# Minibinder mutants against a Thermofilum YkgJ family cysteine cluster protein

Target, a YkgJ family cysteine cluster protein from Thermofilum: MEELKIDCRVNGRLCGKCCYKAVVPLTRRDIERITSRGYRFEDFAEYRAGVPVLKNVDSHCVFLDPTTNACTIYEDRPTACRLYPLAYSPKLWVHVDPACPKAGEVPKEAVVRLASRVLDYYEEVKRDWLLDSQYEST

Starting minibinder: SEDFFSAFEDELGRKVFDAAFDIHKKVIKNNLNLEEFRAKMEKKLEQMSPEEREAFSEMEDDLEEGFKAFSELLEEADEQ

Modelled complex:
Amino acid sequence: MEELKIDCRVNGRLCGKCCYKAVVPLTRRDIERITSRGYRFEDFAEYRAGVPVLKNVDSHCVFLDPTTNACTIYEDRPTACRLYPLAYSPKLWVHVDPACPKAGEVPKEAVVRLASRVLDYYEEVKRDWLLDSQYEST
Amino acid sequence: SEDFFSAFEDELGRKVFDAAFDIHKKVIKNNLNLEEFRAKMEKKLEQMSPEEREAFSEMEDDLEEGFKAFSELLEEADEQ
């Protein structure tokens, strides 16, 4: 269960930038983990294009405390949040999201080491919400 | 720059994203070389509709650039 470890403090304060205007797809396991802590799905998630994503309130993740920029569910945060700033796109492949102020601190070795984990997360999102059940038989 | 959901708001875009993703997954997980990568692209194009092939072909240069960039990343990681 490997995750990217980044010091998210900028000038001694939590950054919180990744939690503003956040688009965070949730796996079934993410949802189960969060609901098992007593949260209701309708309070923290909404659907976008058939995929559940974290809700935003006032342009930030529902779980962000805007006074401290801390995640109120840090120990149970979604898989995407454990891998950020690692991301995937067809043009850039597995890469570091340049929007993160700490992007330059991510070692190239960590990108290579965690690349399969990033792909596994995207595969899990697709499998959970986007694949036809008959196609999944193999 | 494209995010995960701009690709899924359009059915054609979703199919193109999925095809590229499948190739990248195979390259990374199986450590494919350039010749093998190109073979995977060609095979994927054969499986596509004409509309999908046209949209995917617009990305072919980007996909090869991504392969090269990732290969360079692998080389740099080994040097550390």

All structures and binding outcomes here were computed, with no experimental measurement behind them.

## Mutant 1

In the F8Q/A77V variant, predicted recognition of the target improved over the starting design. On binder helix 4, Ala77 had packed against target Val112, and the larger valine also reached Lys108 and Glu109. On helix 1, Gln8 kept the phenylalanine's contact with target Leu130. Fuller packing at 77 was a plausible cause, though neither mutation was tested alone. This mutant became the current lead.

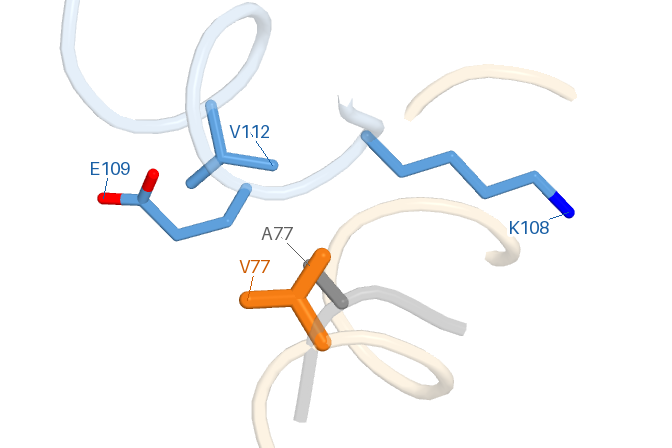
A77V beside target Lys108, Glu109 and Val112, with the old side chain gray, the new one orange and target residues blue. In every panel, a dashed line is a polar contact in that particular model; a bond that most other predictions lack is treated as absent in the text.

## Mutant 2

For S1L with Q8S, the predicted consequence for complex formation was a loss. At the binder's N-terminus, leucine packed on target Ala80, Tyr121 and Tyr122, where serine had only grazed the surface. The short Ser8, however, lost hold of target Leu130, which may have outweighed the new packing. The lead was kept.

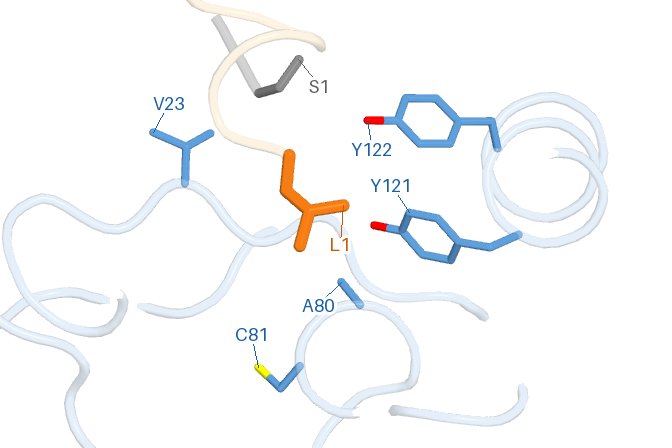
S1L with target Val23, Ala80, Tyr121 and Tyr122.

## Mutant 3

Predicted binding with F17Y and A20L held about level. On binder helix 2, Tyr17 lay against target Tyr88 and Pro90 as phenylalanine had, while Leu20 firmed up alanine's faint contact with Pro90. The extra bulk brought no evident benefit, and the pair was not kept.

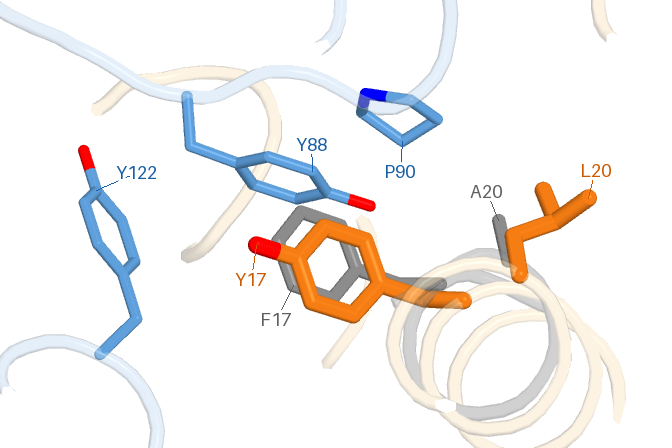
F17Y and A20L near target Tyr88, Pro90 and Tyr122.

## Mutant 4

Logged F5H and H24Y. Predicted affinity for the target: much worse. Binder Phe5 had covered target Val23, Pro25, Arg48, Val51 and Val53; the more polar histidine lost Arg48 and Val53. On helix 2, His24 had hydrogen-bonded to target Tyr88 and Trp93. Tyrosine made neither bond and packed toward Val94 and Leu119 instead of Pro90. Either mutation could have done the damage, and both were dropped.

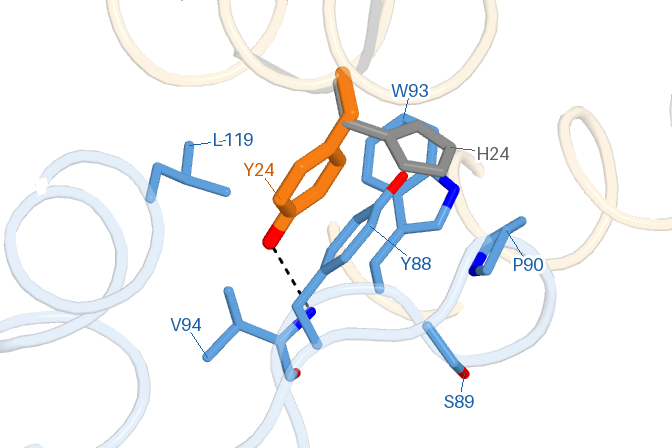
H24Y among target Tyr88, Pro90, Trp93, Val94 and Leu119.

## Mutant 5

In the F21Y/H24Y variant, modelled recognition was far poorer than in the current lead. Binder Tyr21 kept its helix 2 packing and added hydrogen bonds to target Glu123 and the Leu119 backbone, but lost a backbone bond to Tyr88. Binder Tyr24 again gave up histidine's hydrogen bonds, this time bonding to the target's Val94 backbone. Its presence in both steep declines suggested that a large ring fitted poorly at 24. The lead stood.

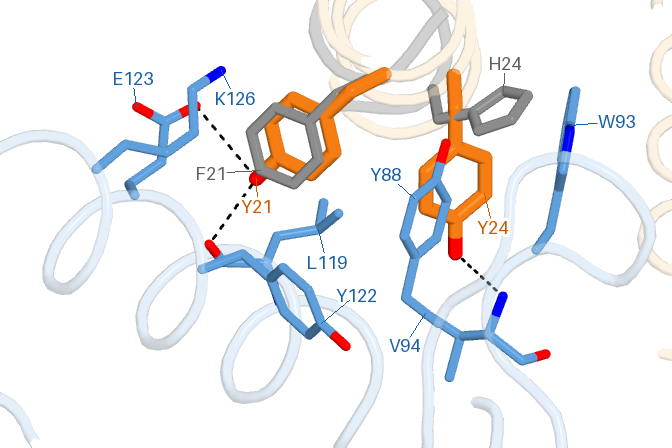
F21Y and H24Y with target Tyr88, Trp93, Val94, Leu119 and Glu123.

## Mutant 6

Combining F4V, F37E and E76W brought a large predicted loss in complex formation. Binder Phe4 had packed on target Tyr122, Val125 and Lys126, whereas valine merely brushed Tyr88. Glu37 on helix 3 lost phenylalanine's contact with target Trp93, and Trp76 still touched target Lys108 but could form no salt bridge. The binder shifted, perhaps for want of its aromatic anchors, and the mutant was set aside.

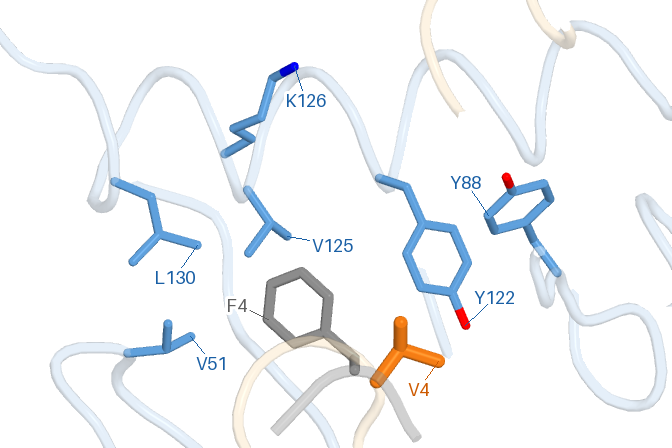
F4V with target Tyr88, Tyr122, Val125 and Lys126.

## Mutant 7

Predicted binding with R14Y, D18R and V77N worsened sharply. On binder helix 2, Asp18 had formed a salt bridge with target Lys126. Arginine paired with Glu123 instead, but placed a positive charge near that lysine. Binder Asn77 retained only target Glu109, losing Lys108 and Val112. Repulsion and thinner packing probably outweighed the new contacts that Tyr14 and Arg18 made with target Tyr135. Nothing was carried forward.

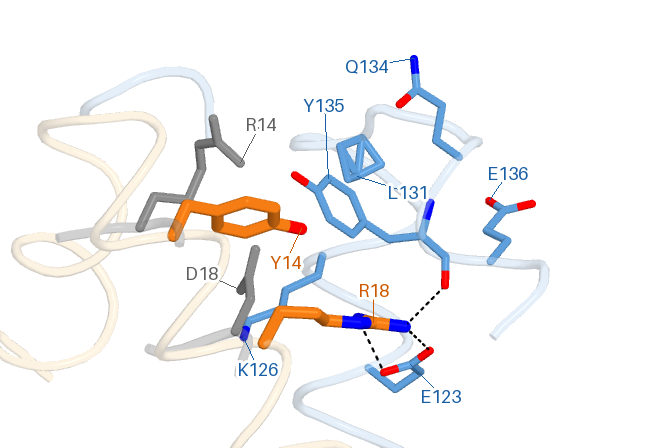
D18R and R14Y near target Glu123, Lys126 and Tyr135.

## Mutant 8

Logged F5M, R14N and M59F. Predicted affinity: about the same. Binder Met5 covered the same target patch as phenylalanine, suggesting that a sizeable hydrophobic side chain sufficed there without a ring. Position 14 had no steady target contact before or after, and Phe59 on helix 4 lost only a glancing one with target Pro90. The lead was unchanged.

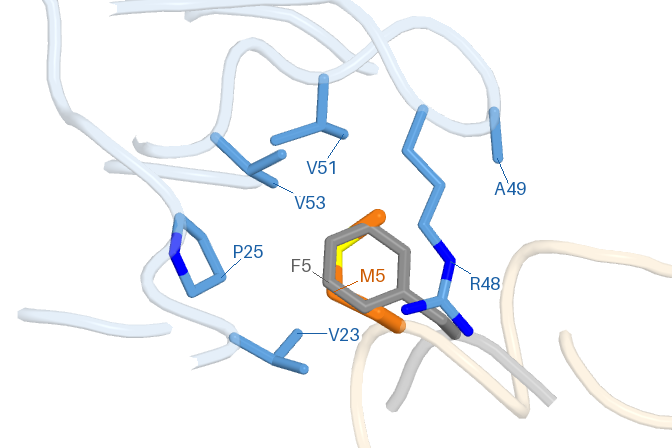
F5M against target Val23, Pro25, Arg48, Val51 and Val53.

## Mutant 9

In the I28K/F67L variant, predicted recognition fell far below that of the current lead. On binder helix 2, Ile28 had packed against target Trp93, Ala115 and Leu119; lysine kept only Leu119, and neighbouring Lys29 lost its salt bridge to target Asp120. Leu67 on helix 4 still touched target Trp93. A charge in a hydrophobic site was the likelier culprit, though it was not isolated. Both mutations were dropped.

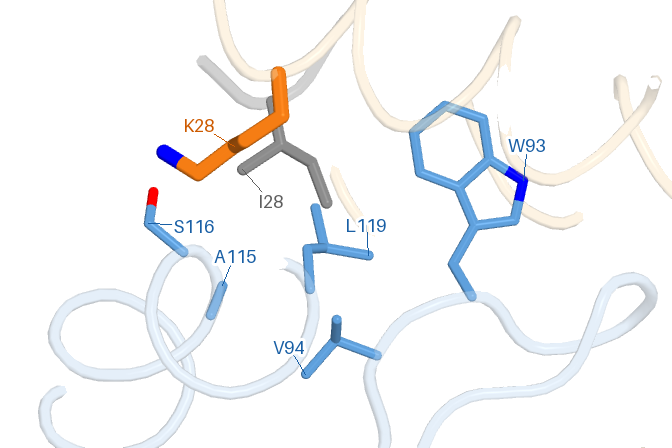
I28K with target Trp93, Ala115 and Leu119.

## Mutant 10

E76Q together with V77I meant a predicted loss in complex formation. Near the end of binder helix 4, Gln76 replaced the salt bridge to target Lys108 with a hydrogen bond. Ile77 kept target Glu109 and Val112 but no longer packed on Lys108. Farther off, binder Phe70 left target Trp93. These small changes could not be disentangled, and the lead stayed.

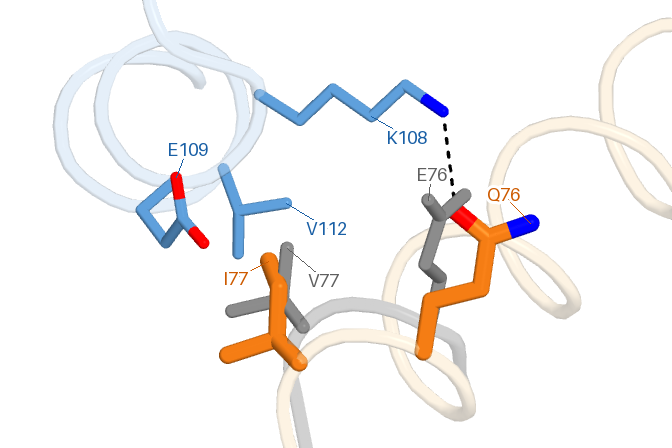
V77I and E76Q beside target Lys108, Glu109 and Val112.

## Mutant 11

Modelled binding with K29L and D62N worsened. Binder Lys29 on helix 2 had formed a salt bridge with target Asp120, while leucine only skimmed Ser116. Asn62 on helix 4 packed on target Lys91 as aspartate had, but without the complementary charge. Weaker electrostatic attraction was one possible explanation. Neither mutation was kept.

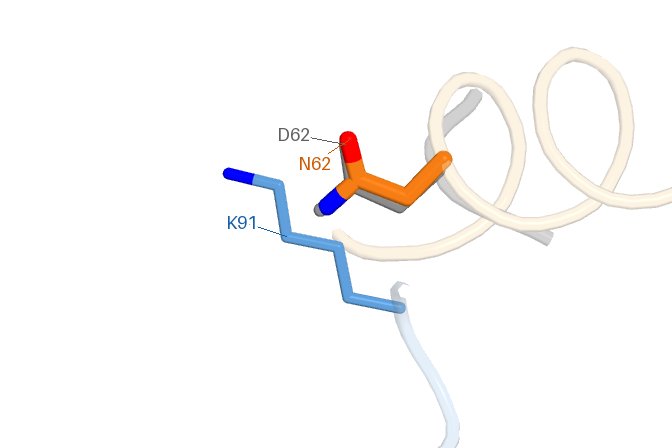
D62N next to target Lys91.

## Mutant 12

Logged E2L and F21L. Predicted affinity: essentially maintained. Binder Leu21 preserved phenylalanine's packing on target Tyr88, Leu119, Tyr122 and Glu123, so an aromatic ring seemed dispensable. Leu2 on helix 1 gave up a salt bridge to target Arg48 at no evident net cost. Binder Lys25 took over from Lys29 in pairing with target Asp120. The lead remained in place.

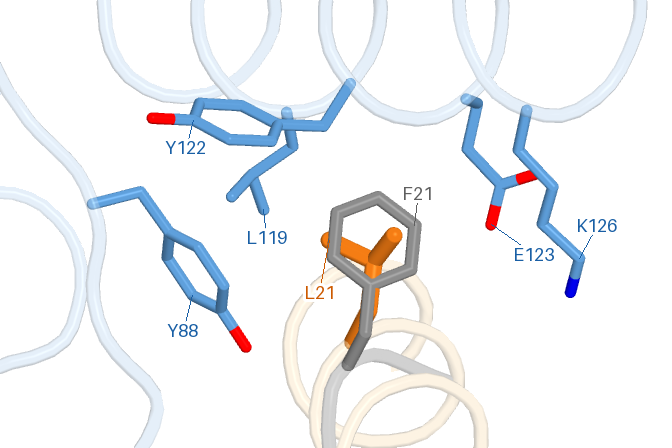
F21L among target Tyr88, Leu119, Tyr122 and Glu123.

## Mutant 13

In the L74I/E76V variant, predicted recognition roughly equalled that of the current lead. On binder helix 4, Ile74 met target Val112 as leucine had. Val76 lost the salt bridge and scarcely reached target Lys108, suggesting that this ion pair alone had not explained the declines of mutants 6 and 10. The pair was not adopted.

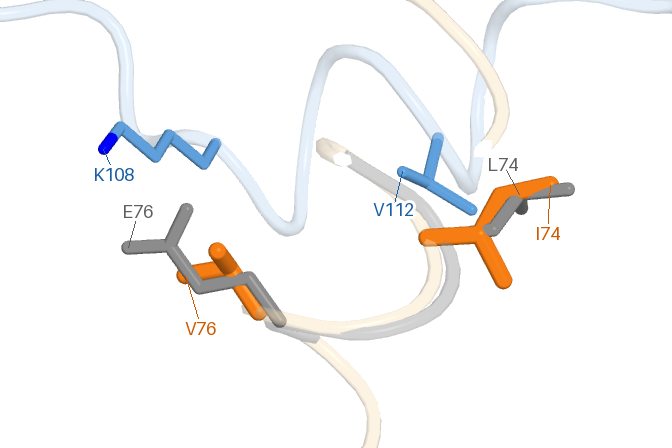
L74I and E76V with target Lys108 and Val112.

## Mutant 14

With F4P, E11R and R14L, the predicted effect on complex formation was a large loss. Binder Pro4 lost phenylalanine's packing on target Tyr122, Val125 and Lys126, and proline may also have disturbed helix 1. On helix 2, Arg11 made no steady contact and Leu14 picked up target Leu130. As in mutant 6, the binder shifted and its Phe5 left target Val23 and Arg48, pointing to Phe4 as an anchor. The lead stood.

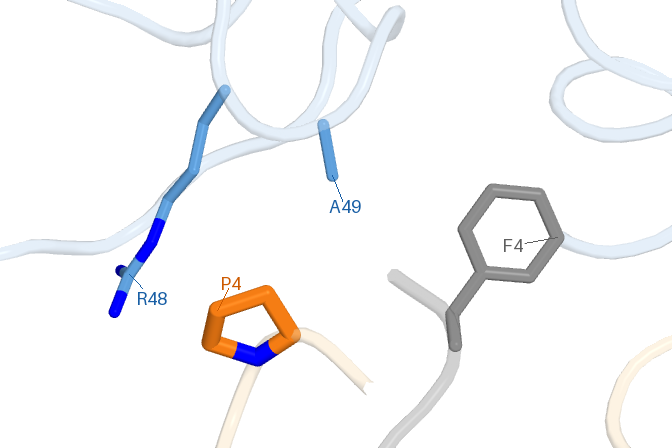
F4P near target Arg48 and Ala49, with the old binder superimposed on the new pose.

## Mutant 15

Predicted binding with F17Y, F67Y and A69R improved. Binder Tyr17 kept its packing on target Tyr88 and Pro90, and Tyr67 stayed on target Trp93. On helix 4, Ala69 had made no steady contact, but arginine packed on target Leu92 and hydrogen-bonded to the backbone of Lys91 and Leu92. That added reach was the likeliest source of the gain, although it was not tested alone. This mutant became the current lead.

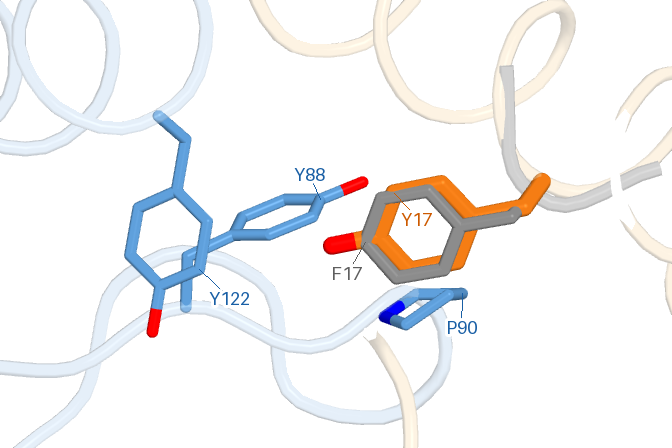
F17Y beside target Tyr88, Pro90 and Tyr122.

## Mutant 16

Logged H24A and L63Q. Predicted affinity: improved. Binder Ala24 surrendered histidine's hydrogen bonds and kept only packing on target Trp93. On helix 4, Leu63 had hardly touched target Pro90 and Trp93, whereas glutamine hydrogen-bonded to Trp93 and the Pro90 backbone. The small alanine may have made room for it. Histidine's bonds were evidently replaceable, which favored bulk as the earlier problem with Tyr24. Both mutations entered the lead.

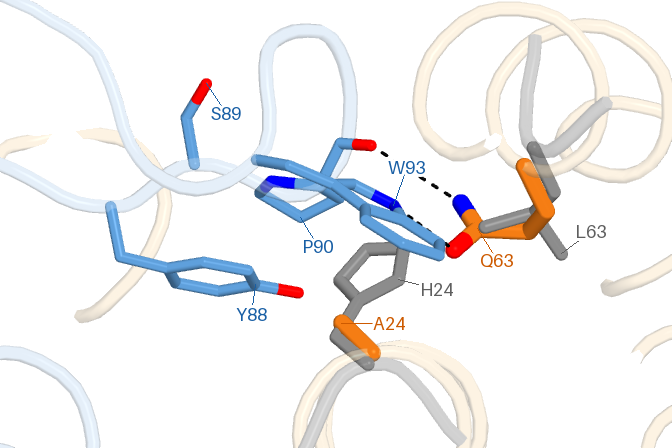
H24A and L63Q with target Tyr88, Pro90 and Trp93.

## Mutant 17

In the A24W/G66M variant, predicted recognition was far poorer than in the current lead. Binder Trp24 added packing on target Tyr88, and Met66 on helix 4 packed on target Leu92 and Trp93, where glycine had barely reached Trp93. Yet binder Asp62 lost target Lys91, and Arg69 lost Leu92. Crowding probably displaced those contacts, consistent with the other large rings tried at 24. The mutant was dropped.

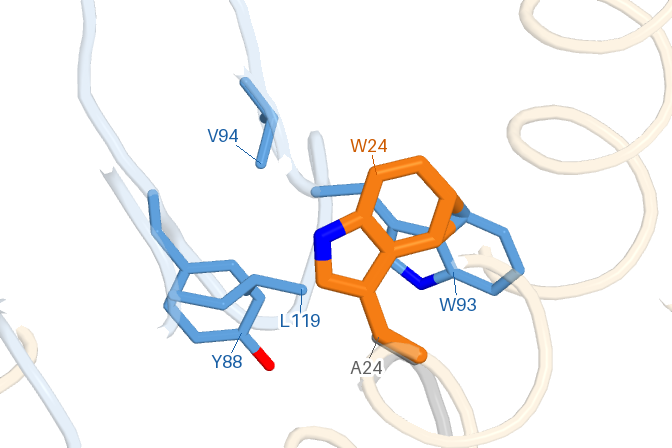
A24W among target Tyr88, Trp93, Val94 and Leu119.

## Mutant 18

Q8F, F21K and V27I together caused a large predicted loss in complex formation. No reliable binding pose emerged, so the new contacts could not be read. In the lead, binder Gln8 had grazed target Ala49 and Leu130, Val27 had packed on Trp93, and Phe21 had lain against Tyr88, Leu119, Tyr122, Glu123 and Lys126. Charging this largely hydrophobic site at 21 was the main suspect, since leucine had been tolerated there. The lead was kept.

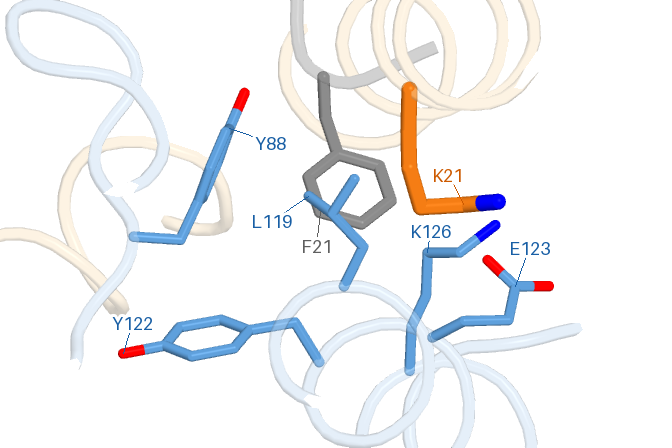
F21K with target Tyr88, Leu119, Tyr122, Glu123 and Lys126.

## Mutant 19

Modelled binding with K25E and F70Y held about steady. On binder helix 2, Glu25 kept packing on target Leu119, but exchanged lysine's salt bridge to Glu123 for like-charge proximity to Asp120 and Glu123. On helix 4, Tyr70 packed on target Trp93 in place of Ala115. The contacts did not explain why the charge reversal cost so little. Neither mutation was adopted.

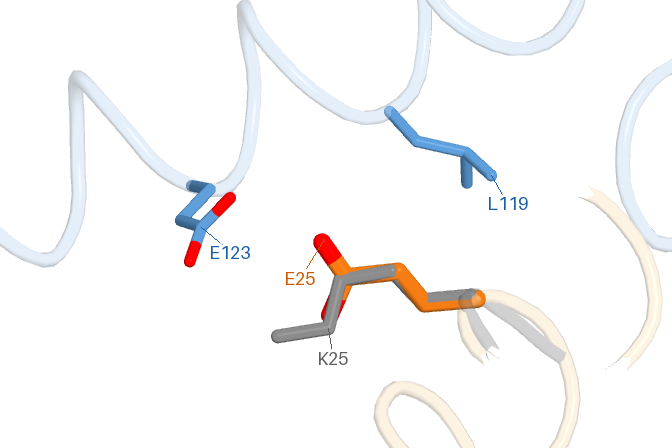
K25E beside target Leu119 and Glu123.

## Final design and target preferences

Mutant 16 was the best design overall, carrying F8Q, F17Y, H24A, L63Q, F67Y, A69R and A77V. Its predicted binding was far better than that of the starting design, and its interface was modelled with confidence.

Final sequence: SEDFFSAQEDELGRKVYDAAFDIAKKVIKNNLNLEEFRAKMEKKLEQMSPEEREAFSEMEDDQEEGYKRFSELLEEVDEQ

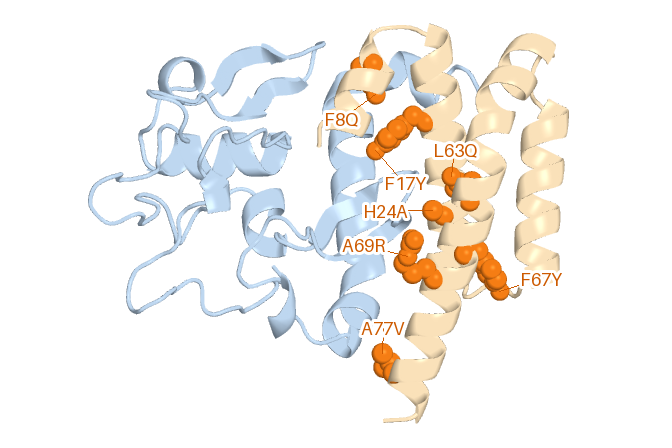
The final complex, with the target pale blue, the binder pale orange and side chains that differ from the start as orange spheres.

The predictions favored hydrophobic anchors on binder helices 1 and 2: phenylalanine at 4 against target Val125, Lys126 and Leu130, phenylalanine or methionine at 5 over Val23, Pro25, Val51 and Val53, phenylalanine or leucine at 21 between Tyr88 and Leu119, and isoleucine at 28 against Trp93, Ala115 and Leu119.

Around target Trp93, they favored a small residue at binder position 24 together with glutamine at 63, nonpolar or aromatic packing from 27, 37 and 67, and arginine at 69 reaching the target's Leu92 backbone. Valine at binder position 77 suited the surface around target Val112. Binder Asp18 and Lys29 complemented target Lys126 and Asp120, while the salt bridges from binder positions 2, 25 and 76 appeared dispensable.

The predictions argued against large rings at binder position 24, lysine at 21 or 28, valine or proline at 4, and arginine at 18. Each was tested only alongside other mutations, so these cautions remained inferences.